Client: The target is a DUF1971 domain-containing protein from Alphaproteobacteria: MPRWPEGLVAYRRSPEFTEDTIPGGLLKAHATKPGVWAKLHVLAGSLRFRDLQNGEELLLSEGVHPQIFPASLHEVEPCGPIRFFVEFYKPQ

The starting antibody Fv, numbered sequentially along each chain, is: VH: DVQLQESGPGLVKPSQSLSLTCSVTGYSIAGRVAWSWIRQFPGNKLEWMGYITVTGRINFNPSLKSRFSITRDTSKNQFFLKLNSVTTEDTATYYCTRSSEYSGAIDFWGQGTSVTVSS VL: DIQLTQTTSSLSASLGDRVTISCRASQDAFDFLNWYQQKPDGTVKLLIYYADYLASGVPSRFTASGSGRDYSLAISNLEQEDIATYFCQQDFSRPTTFGGGTKLEIK

Structure prediction before any mutation:
Amino acid sequence: MPRWPEGLVAYRRSPEFTEDTIPGGLLKAHATKPGVWAKLHVLAGSLRFRDLQNGEELLLSEGVHPQIFPASLHEVEPCGPIRFFVEFYKPQ
Amino acid sequence: DVQLQESGPGLVKPSQSLSLTCSVTGYSIAGRVAWSWIRQFPGNKLEWMGYITVTGRINFNPSLKSRFSITRDTSKNQFFLKLNSVTTEDTATYYCTRSSEYSGAIDFWGQGTSVTVSS
Amino acid sequence: DIQLTQTTSSLSASLGDRVTISCRASQDAFDFLNWYQQKPDGTVKLLIYYADYLASGVPSRFTASGSGRDYSLAISNLEQEDIATYFCQQDFSRPTTFGGGTKLEIK
Repeated sequence: MPRWPEGLVAYRRSPEFTEDTIPGGLLKAHATKPGVWAKLHVLAGSLRFRDLQNGEELLLSEGVHPQIFPASLHEVEPCGPIRFFVEFYKPQ
Repeated sequence: DVQLQESGPGLVKPSQSLSLTCSVTGYSIAGRVAWSWIRQFPGNKLEWMGYITVTGRINFNPSLKSRFSITRDTSKNQFFLKLNSVTTEDTATYYCTRSSEYSGAIDFWGQGTSVTVSS
Repeated sequence: DIQLTQTTSSLSASLGDRVTISCRASQDAFDFLNWYQQKPDGTVKLLIYYADYLASGVPSRFTASGSGRDYSLAISNLEQEDIATYFCQQDFSRPTTFGGGTKLEIK
């Protein structure tokens, strides 16, 4: 069960995405760069998160979701209208 | 060792449909990756056409609108392109490809098959 | 759409040289930038992913850098087998797009 490490700092923020603007790389199986964590900030709607490494599927509602760990294979899918952005983290 | 091979007609008449097959060996197309079609026009310009994911979701280049479809047959380990209402502007080399399981980048390309659209 | 511009469409160099190929994105691509090698016979291979990570099996004389809108591929100690066209590709904004290519020749 992975834990969100202490001491990570945010260093980059994506634009806000909708169901029409989600990057193609997020809609298909992928992982972040080595050493990069990310949080999904769901501002409205719901985002399906598939953890392909563990075979789990979560429905992410409004809030901040620290679900993205380095080298962890995943994909996302909107469940209807969505507004979200991604915030990238690295160790200090 | 993963291999992708395109097959289909090399010549198609305007207004007809182009159908291509990608045969995959060394990896199951039901695996946890995306399968794509990419074409290269005369003059080297590459255009991504679309992909199908492990769950069967399809994403495609809006420039192709409703002309493009991509399907798969897991029992034959093949996936397919159909492009309707072709014109001479669809003359290109067509590649089938696989996205990397870990990076999403395109880690395997087919050999490419040349398609000419001409009367 | 993010357009990718490879300003140099063709370059010529000698064996053993170091060359650099540039790719500029019309918008920040957020490091979702990959590099491919297309040999003269049409064979295509992934070289670099996520702006600067070397793909499996690619010689270490290939390196890459960049962030934001500006990315580059460098090839050191050029060998005959490096004769190819090199393409950048972004997978941040849909649709994914490619640069126009840079053809490398050995004189």

Consultant: All structures and binding changes here are computed predictions, not experimental observations.

Client: In the first trial, does VL Phe32Leu make binding stronger or weaker?

Consultant: Stronger, by prediction, so it becomes the current lead. The phenylalanine has no stable target contact, and leucine only grazes target Pro23. Elsewhere, VH Arg32 gains contact with target Leu73, so the benefit may be indirect.

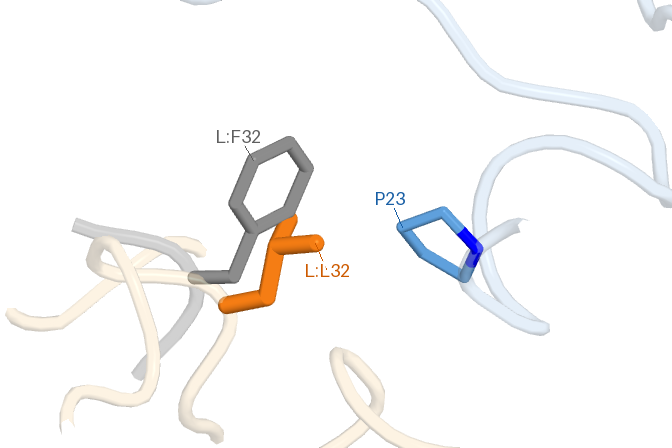
VL Phe32Leu near target Pro23, with the old side chain gray, the new one orange and target residues blue. Here and below, any dashes link polar atoms that lie close in one sampled model; the description keeps to bonds found in a majority of the models.

Client: What is expected of VH Arg32Gly, VH Arg57Lys and VL Arg94Lys together?

Consultant: Binding is likely impaired. VH position 32 loses target Leu52 and Leu73, and VH position 57 loses its salt bridge to target Glu77. VL Lys94 lacks arginine's hydrogen bonds to the backbone of target Glu19, Asp20 and Ile22. Lysine keeps the charge without the contacts, though no single mutation can be blamed.

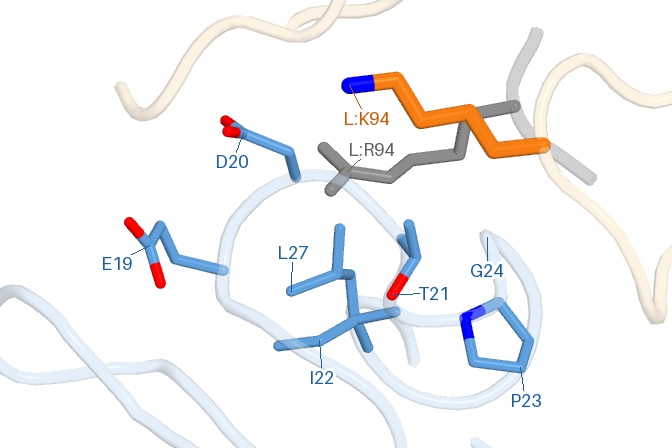
VL Arg94Lys beside target Glu19 through Gly24 and Leu27.

Client: Is VH Val54Ser bad news?

Consultant: No, it is predicted to be neutral, and the current lead stays. Valine only brushes target Leu52 and Glu75, and serine still brushes Glu75, so there seems little to lose.

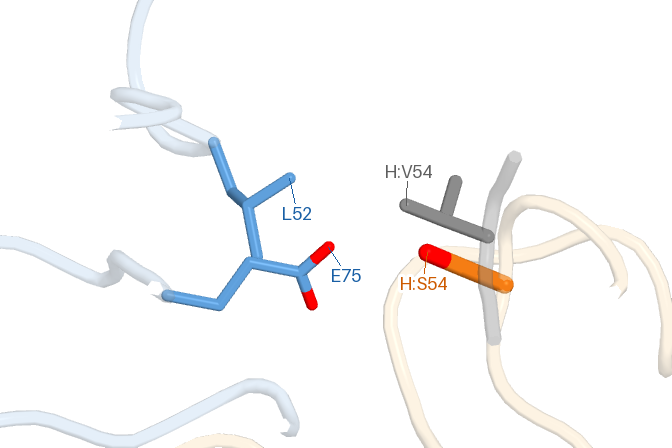
VH Val54Ser near target Leu52 and Glu75.

Client: Stronger or weaker with VH Arg32Met?

Consultant: Weaker, in the model. Methionine still lies against target Leu52 and Leu73, but cannot supply arginine's hydrogen bond to the Leu52 backbone. That suggests hydrophobic contact alone is not enough here.

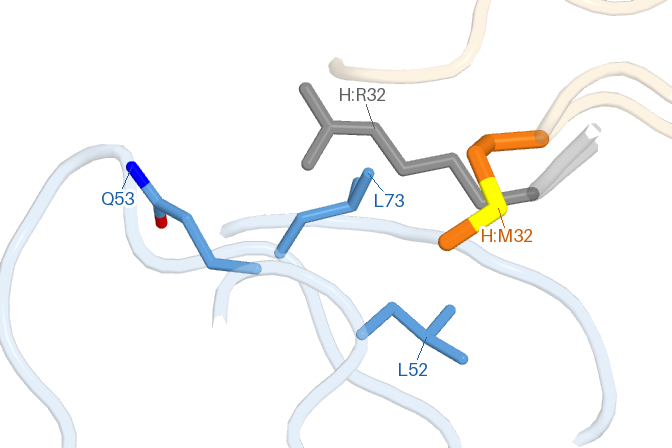
VH Arg32Met beside target Leu52, Gln53 and Leu73.

Client: How should VL Asp31Asn compare with the current lead?

Consultant: Predicted binding is greatly impaired. Aspartate forms salt bridges with target Arg12 and Lys33, while the asparagine variant cannot be placed reliably on the target. These side chains are similar in size, so the negative charge is probably what matters.

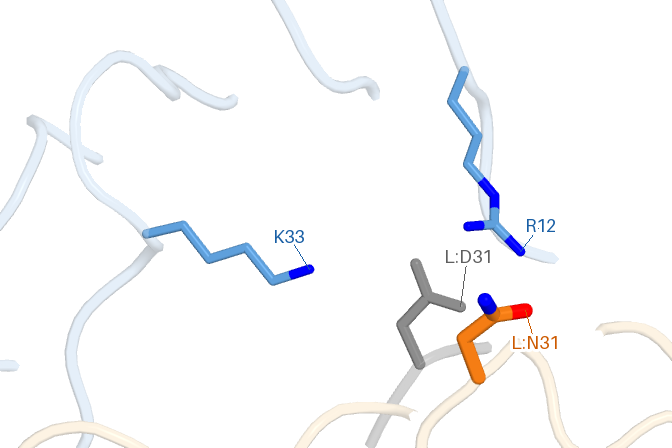
VL Asp31Asn with target Arg12 and Lys33.

Client: Does VH Arg32Gly on its own hurt?

Consultant: Yes, predicted binding suffers badly, and no dependable binding arrangement emerges. Glycine removes the side chain that engages target Leu52 and Leu73, and may loosen the loop. Why it fares worse alone than in the earlier combination is unclear.

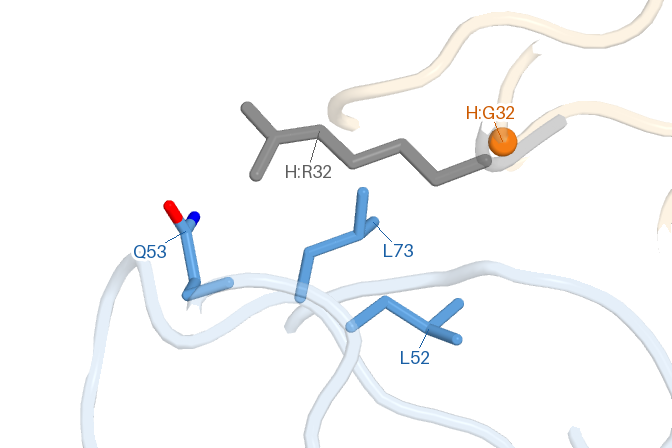
VH Arg32Gly beside target Leu52, Gln53 and Leu73.

Client: Which way does VH Ala34Val move binding?

Consultant: Toward weaker, as computed. Both residues touch target Lys28, but with valine, VH Tyr51 loses its hydrogen bond to target Gly24 and VH Arg57 loses target Glu77. The branched side chain may push its neighbours out of position.

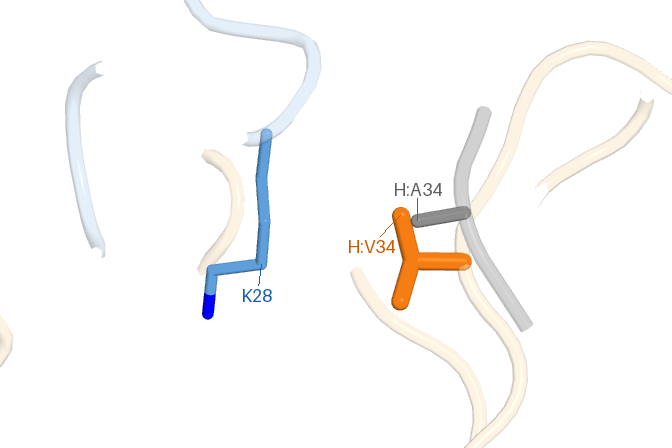
VH Ala34Val against target Lys28.

Client: What is the forecast for VL Arg94Ile?

Consultant: Likely impaired binding. Isoleucine keeps contact with target Pro23 and Gly24, but loses Leu27 and cannot hydrogen-bond to the backbone of Glu19, Asp20 and Ile22. New contacts elsewhere, including a salt bridge from VL Asp52 to target Lys33, do not compensate. This loop's exposed backbone seems to need a polar partner.

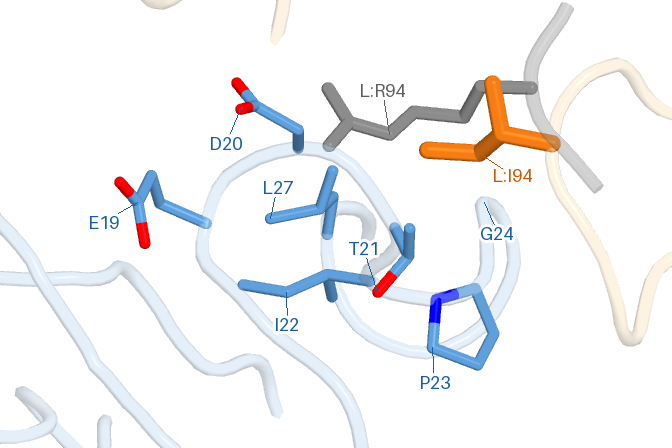
VL Arg94Ile beside target Glu19 through Gly24 and Leu27.

Client: Is VH Val33Leu bad for binding?

Consultant: No, predicted binding rises sharply, making this the current lead. Either residue merely skims target Ala29, but the contacts of VH CDR3 shift. VH Ser99 and Ser100 engage target Lys28, and VH Glu101 replaces VH Tyr102 in pairing with the backbone of target Ala31, while VL Asp91 loses its salt bridge to Lys28. Leucine may help by reseating that loop.

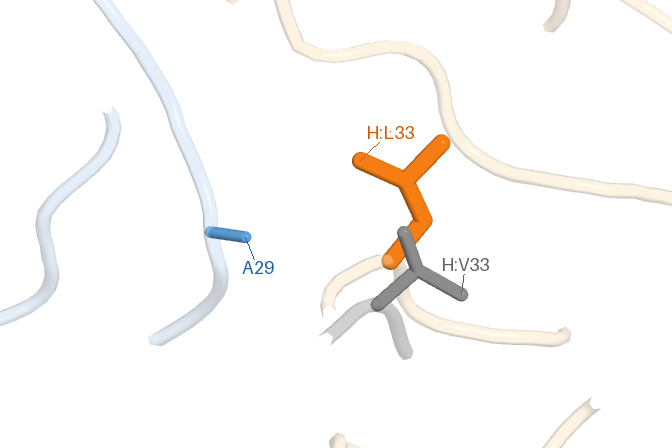
VH Val33Leu near target Ala29.

Client: Does VL Tyr50Phe strengthen or weaken binding?

Consultant: It weakens predicted binding greatly. Tyrosine hydrogen-bonds to the backbone of target Ala31 and rests against target Lys33. Phenylalanine keeps Lys33 and adds Thr32, but the Ala31 bond goes, as do the new contacts of VH Ser99, Ser100 and Glu101. The hydroxyl probably anchors this stretch.

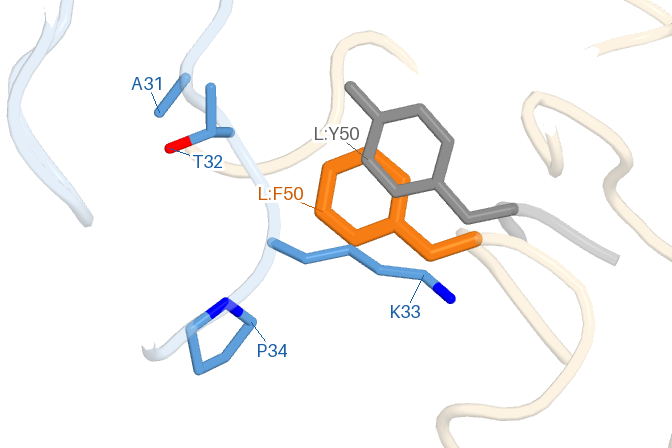
VL Tyr50Phe beside target Ala31 through Pro34.

Client: And the expected result of VL Phe92Tyr?

Consultant: Binding is likely much impaired. Phenylalanine sits against target Pro15 and Phe17, whereas tyrosine trades Pro15 for Pro23. VL Asp91 loses its hydrogen bond to target Gly25, although it regains target Lys28. An added hydroxyl may fit poorly in this nonpolar patch.

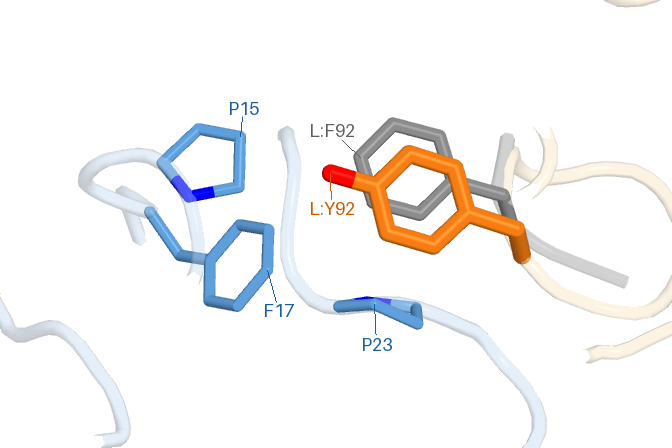
VL Phe92Tyr among target Pro15, Phe17 and Pro23.

Client: Is combining VH Thr53Val, VL Arg94Gln and VL Pro95Val bad news?

Consultant: No, predicted binding rises, and all three enter the current lead. VH Val53 touches target Lys28 as threonine does, and VL position 95 has no lasting target contact either way. VL Gln94 preserves hydrogen bonds to the backbone of target Glu19 and Ile22, suggesting that a neutral donor can serve.

Elsewhere, VH Thr55 meets target Arg50, while VH Gly104 and Tyr102 take over the backbone bonds to target Lys28 and Ala31. The credit cannot be assigned to one mutation.

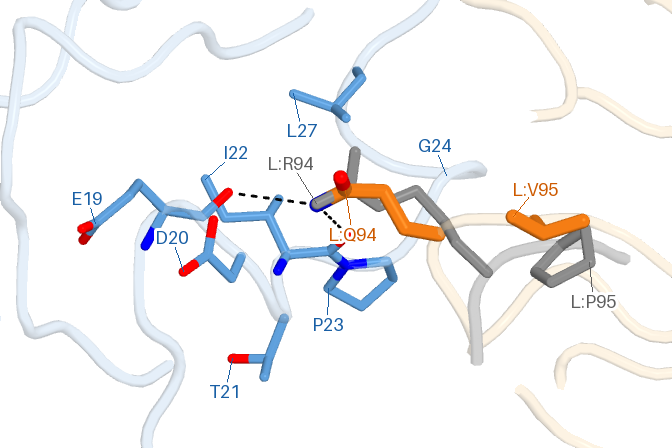
VL Arg94Gln and VL Pro95Val near target Glu19 through Gly24 and Leu27.

Client: Is the VH Gly104Tyr variant stronger or weaker?

Consultant: Much weaker, by prediction. Tyrosine keeps the backbone bond to target Lys28 and adds contact with target Gly25, Leu26 and His30. However, VH Tyr102 loses target Ala31, VL Phe30 loses target Phe88, and VL Asp91 no longer nestles against Gly25. The ring probably crowds the interface.

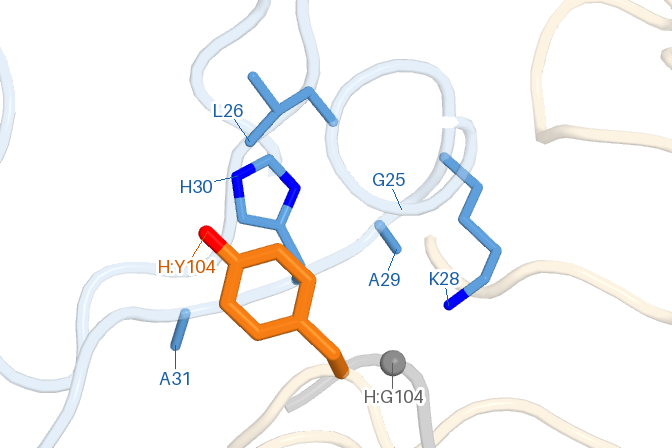
VH Gly104Tyr beside target Gly25, Leu26, Lys28 and His30.

Client: Where should VH Arg32Asn stand against the current lead?

Consultant: Binding is likely comparable, so arginine stays. Asparagine gives up target Leu73 but retains the hydrogen bond to the backbone of target Leu52. Set beside the methionine result, this suggests that the bond matters more than the charge or the Leu73 contact.

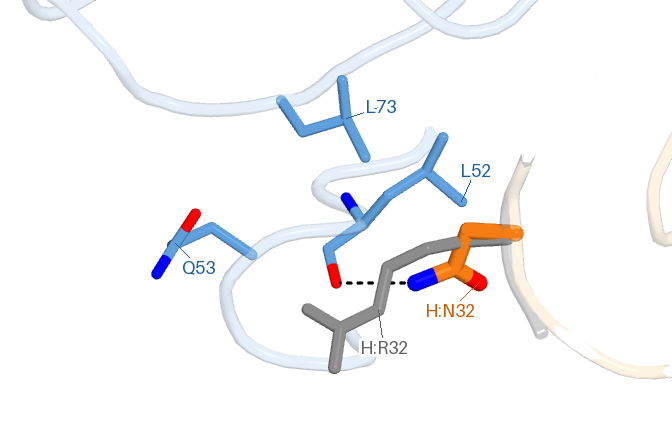
VH Arg32Asn beside target Leu52, Gln53 and Leu73.

Client: Do VH Arg32Lys, VL Phe30Arg and VL Tyr50Phe together do harm?

Consultant: Yes, predicted binding falls steeply. VH Lys32 lacks the hydrogen bond to target Leu52, and VL Phe50 lacks the one to target Ala31. VL Arg30 bonds to the backbone of target Arg13, but loses target Ser14 and Phe88 and brings positive charge close to target Arg12. VL Tyr50Phe is very damaging alone on an earlier lead, so the others' share is uncertain.

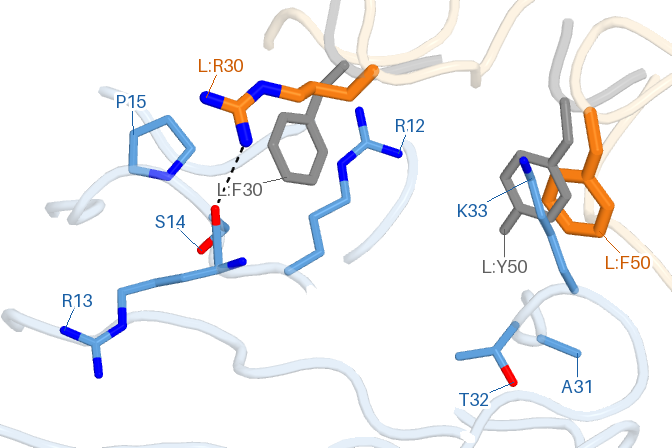
VL Phe30Arg and VL Tyr50Phe with target Arg12 through Pro15 and Ala31 through Lys33.

Client: Stronger or weaker with VH Ala34Leu, VH Tyr102Ile and VL Phe30Tyr?

Consultant: Far weaker, in the model. VH Leu34 loses target Lys28, as does VH Val53, and VH Ile102 loses the backbone pairing with target Ala31. VL Tyr30 keeps most of phenylalanine's contacts, apart from target Arg13. Crowding at VH position 34 would fit the valine result, but this trial does not isolate it.

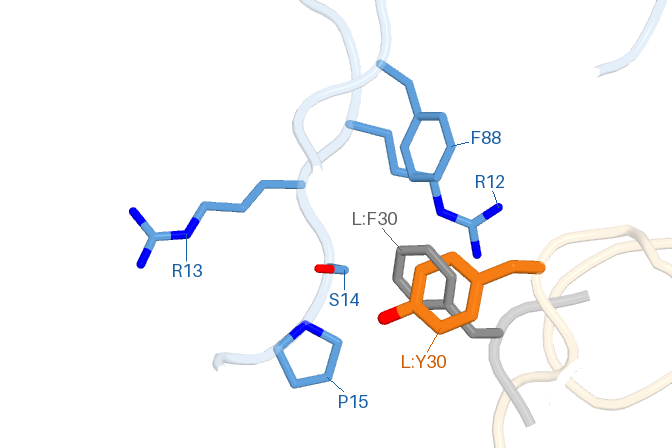
VL Phe30Tyr against target Arg12 through Pro15 and Phe88.

Client: What is expected from VH Tyr51Phe, VH Tyr102Arg and VL Phe30Glu?

Consultant: Likely comparable binding, leaving the current lead unchanged. VH Phe51 loses the hydrogen bond to target Gly24 but adds contact with target Leu27. VH Arg102 keeps the pairing with target Ala31, which runs through the backbone. VL Glu30 trades most of the ring's contacts for a salt bridge to target Arg12, which VL Asp31 loses. Gains and losses may cancel.

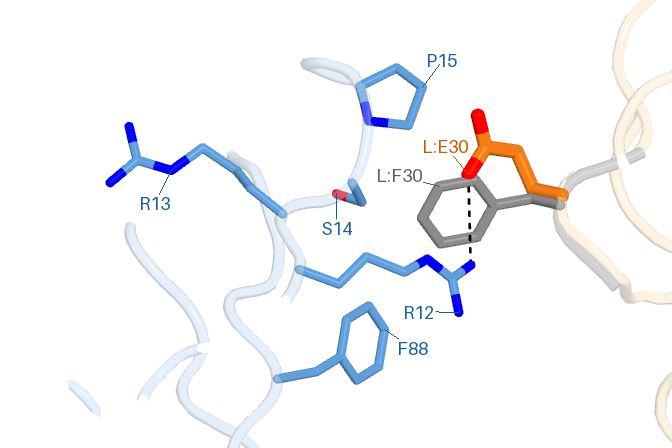
VL Phe30Glu beside target Arg12 through Pro15 and Phe88.

Client: Is it bad news to combine VH Arg57Leu, VH Ser100Glu and VL Tyr50Gln?

Consultant: Yes, predicted binding suffers severely, with no trustworthy placement on the target. Leucine cannot reproduce VH Arg57's salt bridge to target Glu77 or its hydrogen bond to target Leu27. Glutamine removes the VL Tyr50 ring that meets target Lys33, while VH Ser100 has only a glancing contact with target Ala29 to lose. The individual effects cannot be separated.

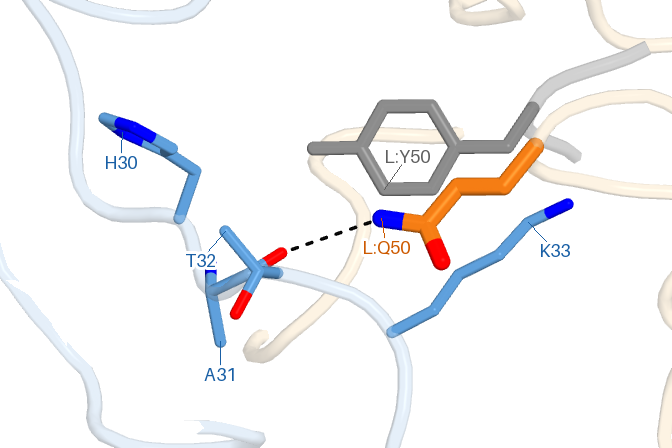
VL Tyr50Gln beside target His30 through Lys33.

Client: Which design is best overall?

Consultant: The one from the twelfth trial, carrying VH Val33Leu, VH Thr53Val, VL Phe32Leu, VL Arg94Gln and VL Pro95Val. It is predicted to bind far better than the start, with a confidently modelled interface.

Its sequence is: VH: DVQLQESGPGLVKPSQSLSLTCSVTGYSIAGRLAWSWIRQFPGNKLEWMGYIVVTGRINFNPSLKSRFSITRDTSKNQFFLKLNSVTTEDTATYYCTRSSEYSGAIDFWGQGTSVTVSS VL: DIQLTQTTSSLSASLGDRVTISCRASQDAFDLLNWYQQKPDGTVKLLIYYADYLASGVPSRFTASGSGRDYSLAISNLEQEDIATYFCQQDFSQVTTFGGGTKLEIK

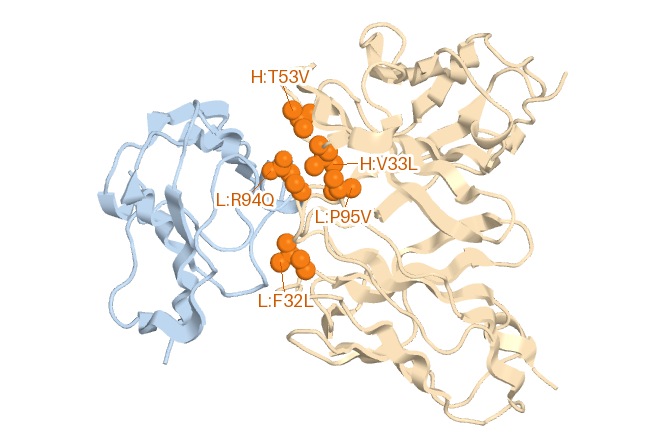
The final complex, with the target pale blue, the binder pale orange and side chains that differ from the start as orange spheres.

Client: What does this target want from a binder?

Consultant: The predictions favor hydrogen bonds to its exposed backbone: tyrosine at VL 50 for target Ala31, arginine or asparagine at VH 32 for target Leu52, and glutamine or arginine at VL 94 for target Glu19 and Ile22. They favor aspartate at VL 31 for target Arg12 and Lys33, and phenylalanine at VL 92 for target Pro15 and Phe17. Arginine at VH 57 pairs with target Glu77, though it is never changed alone.

Around target Lys28, small residues are preferred, with alanine at VH 34 and glycine at VH 104. Leucine at VH 33 and VL 32 seems to help mostly indirectly. The changes to avoid are neutralizing VL Asp31, removing those side-chain hydrogen bonds, adding a hydroxyl at VL 92 and adding bulk at VH 34 or 104.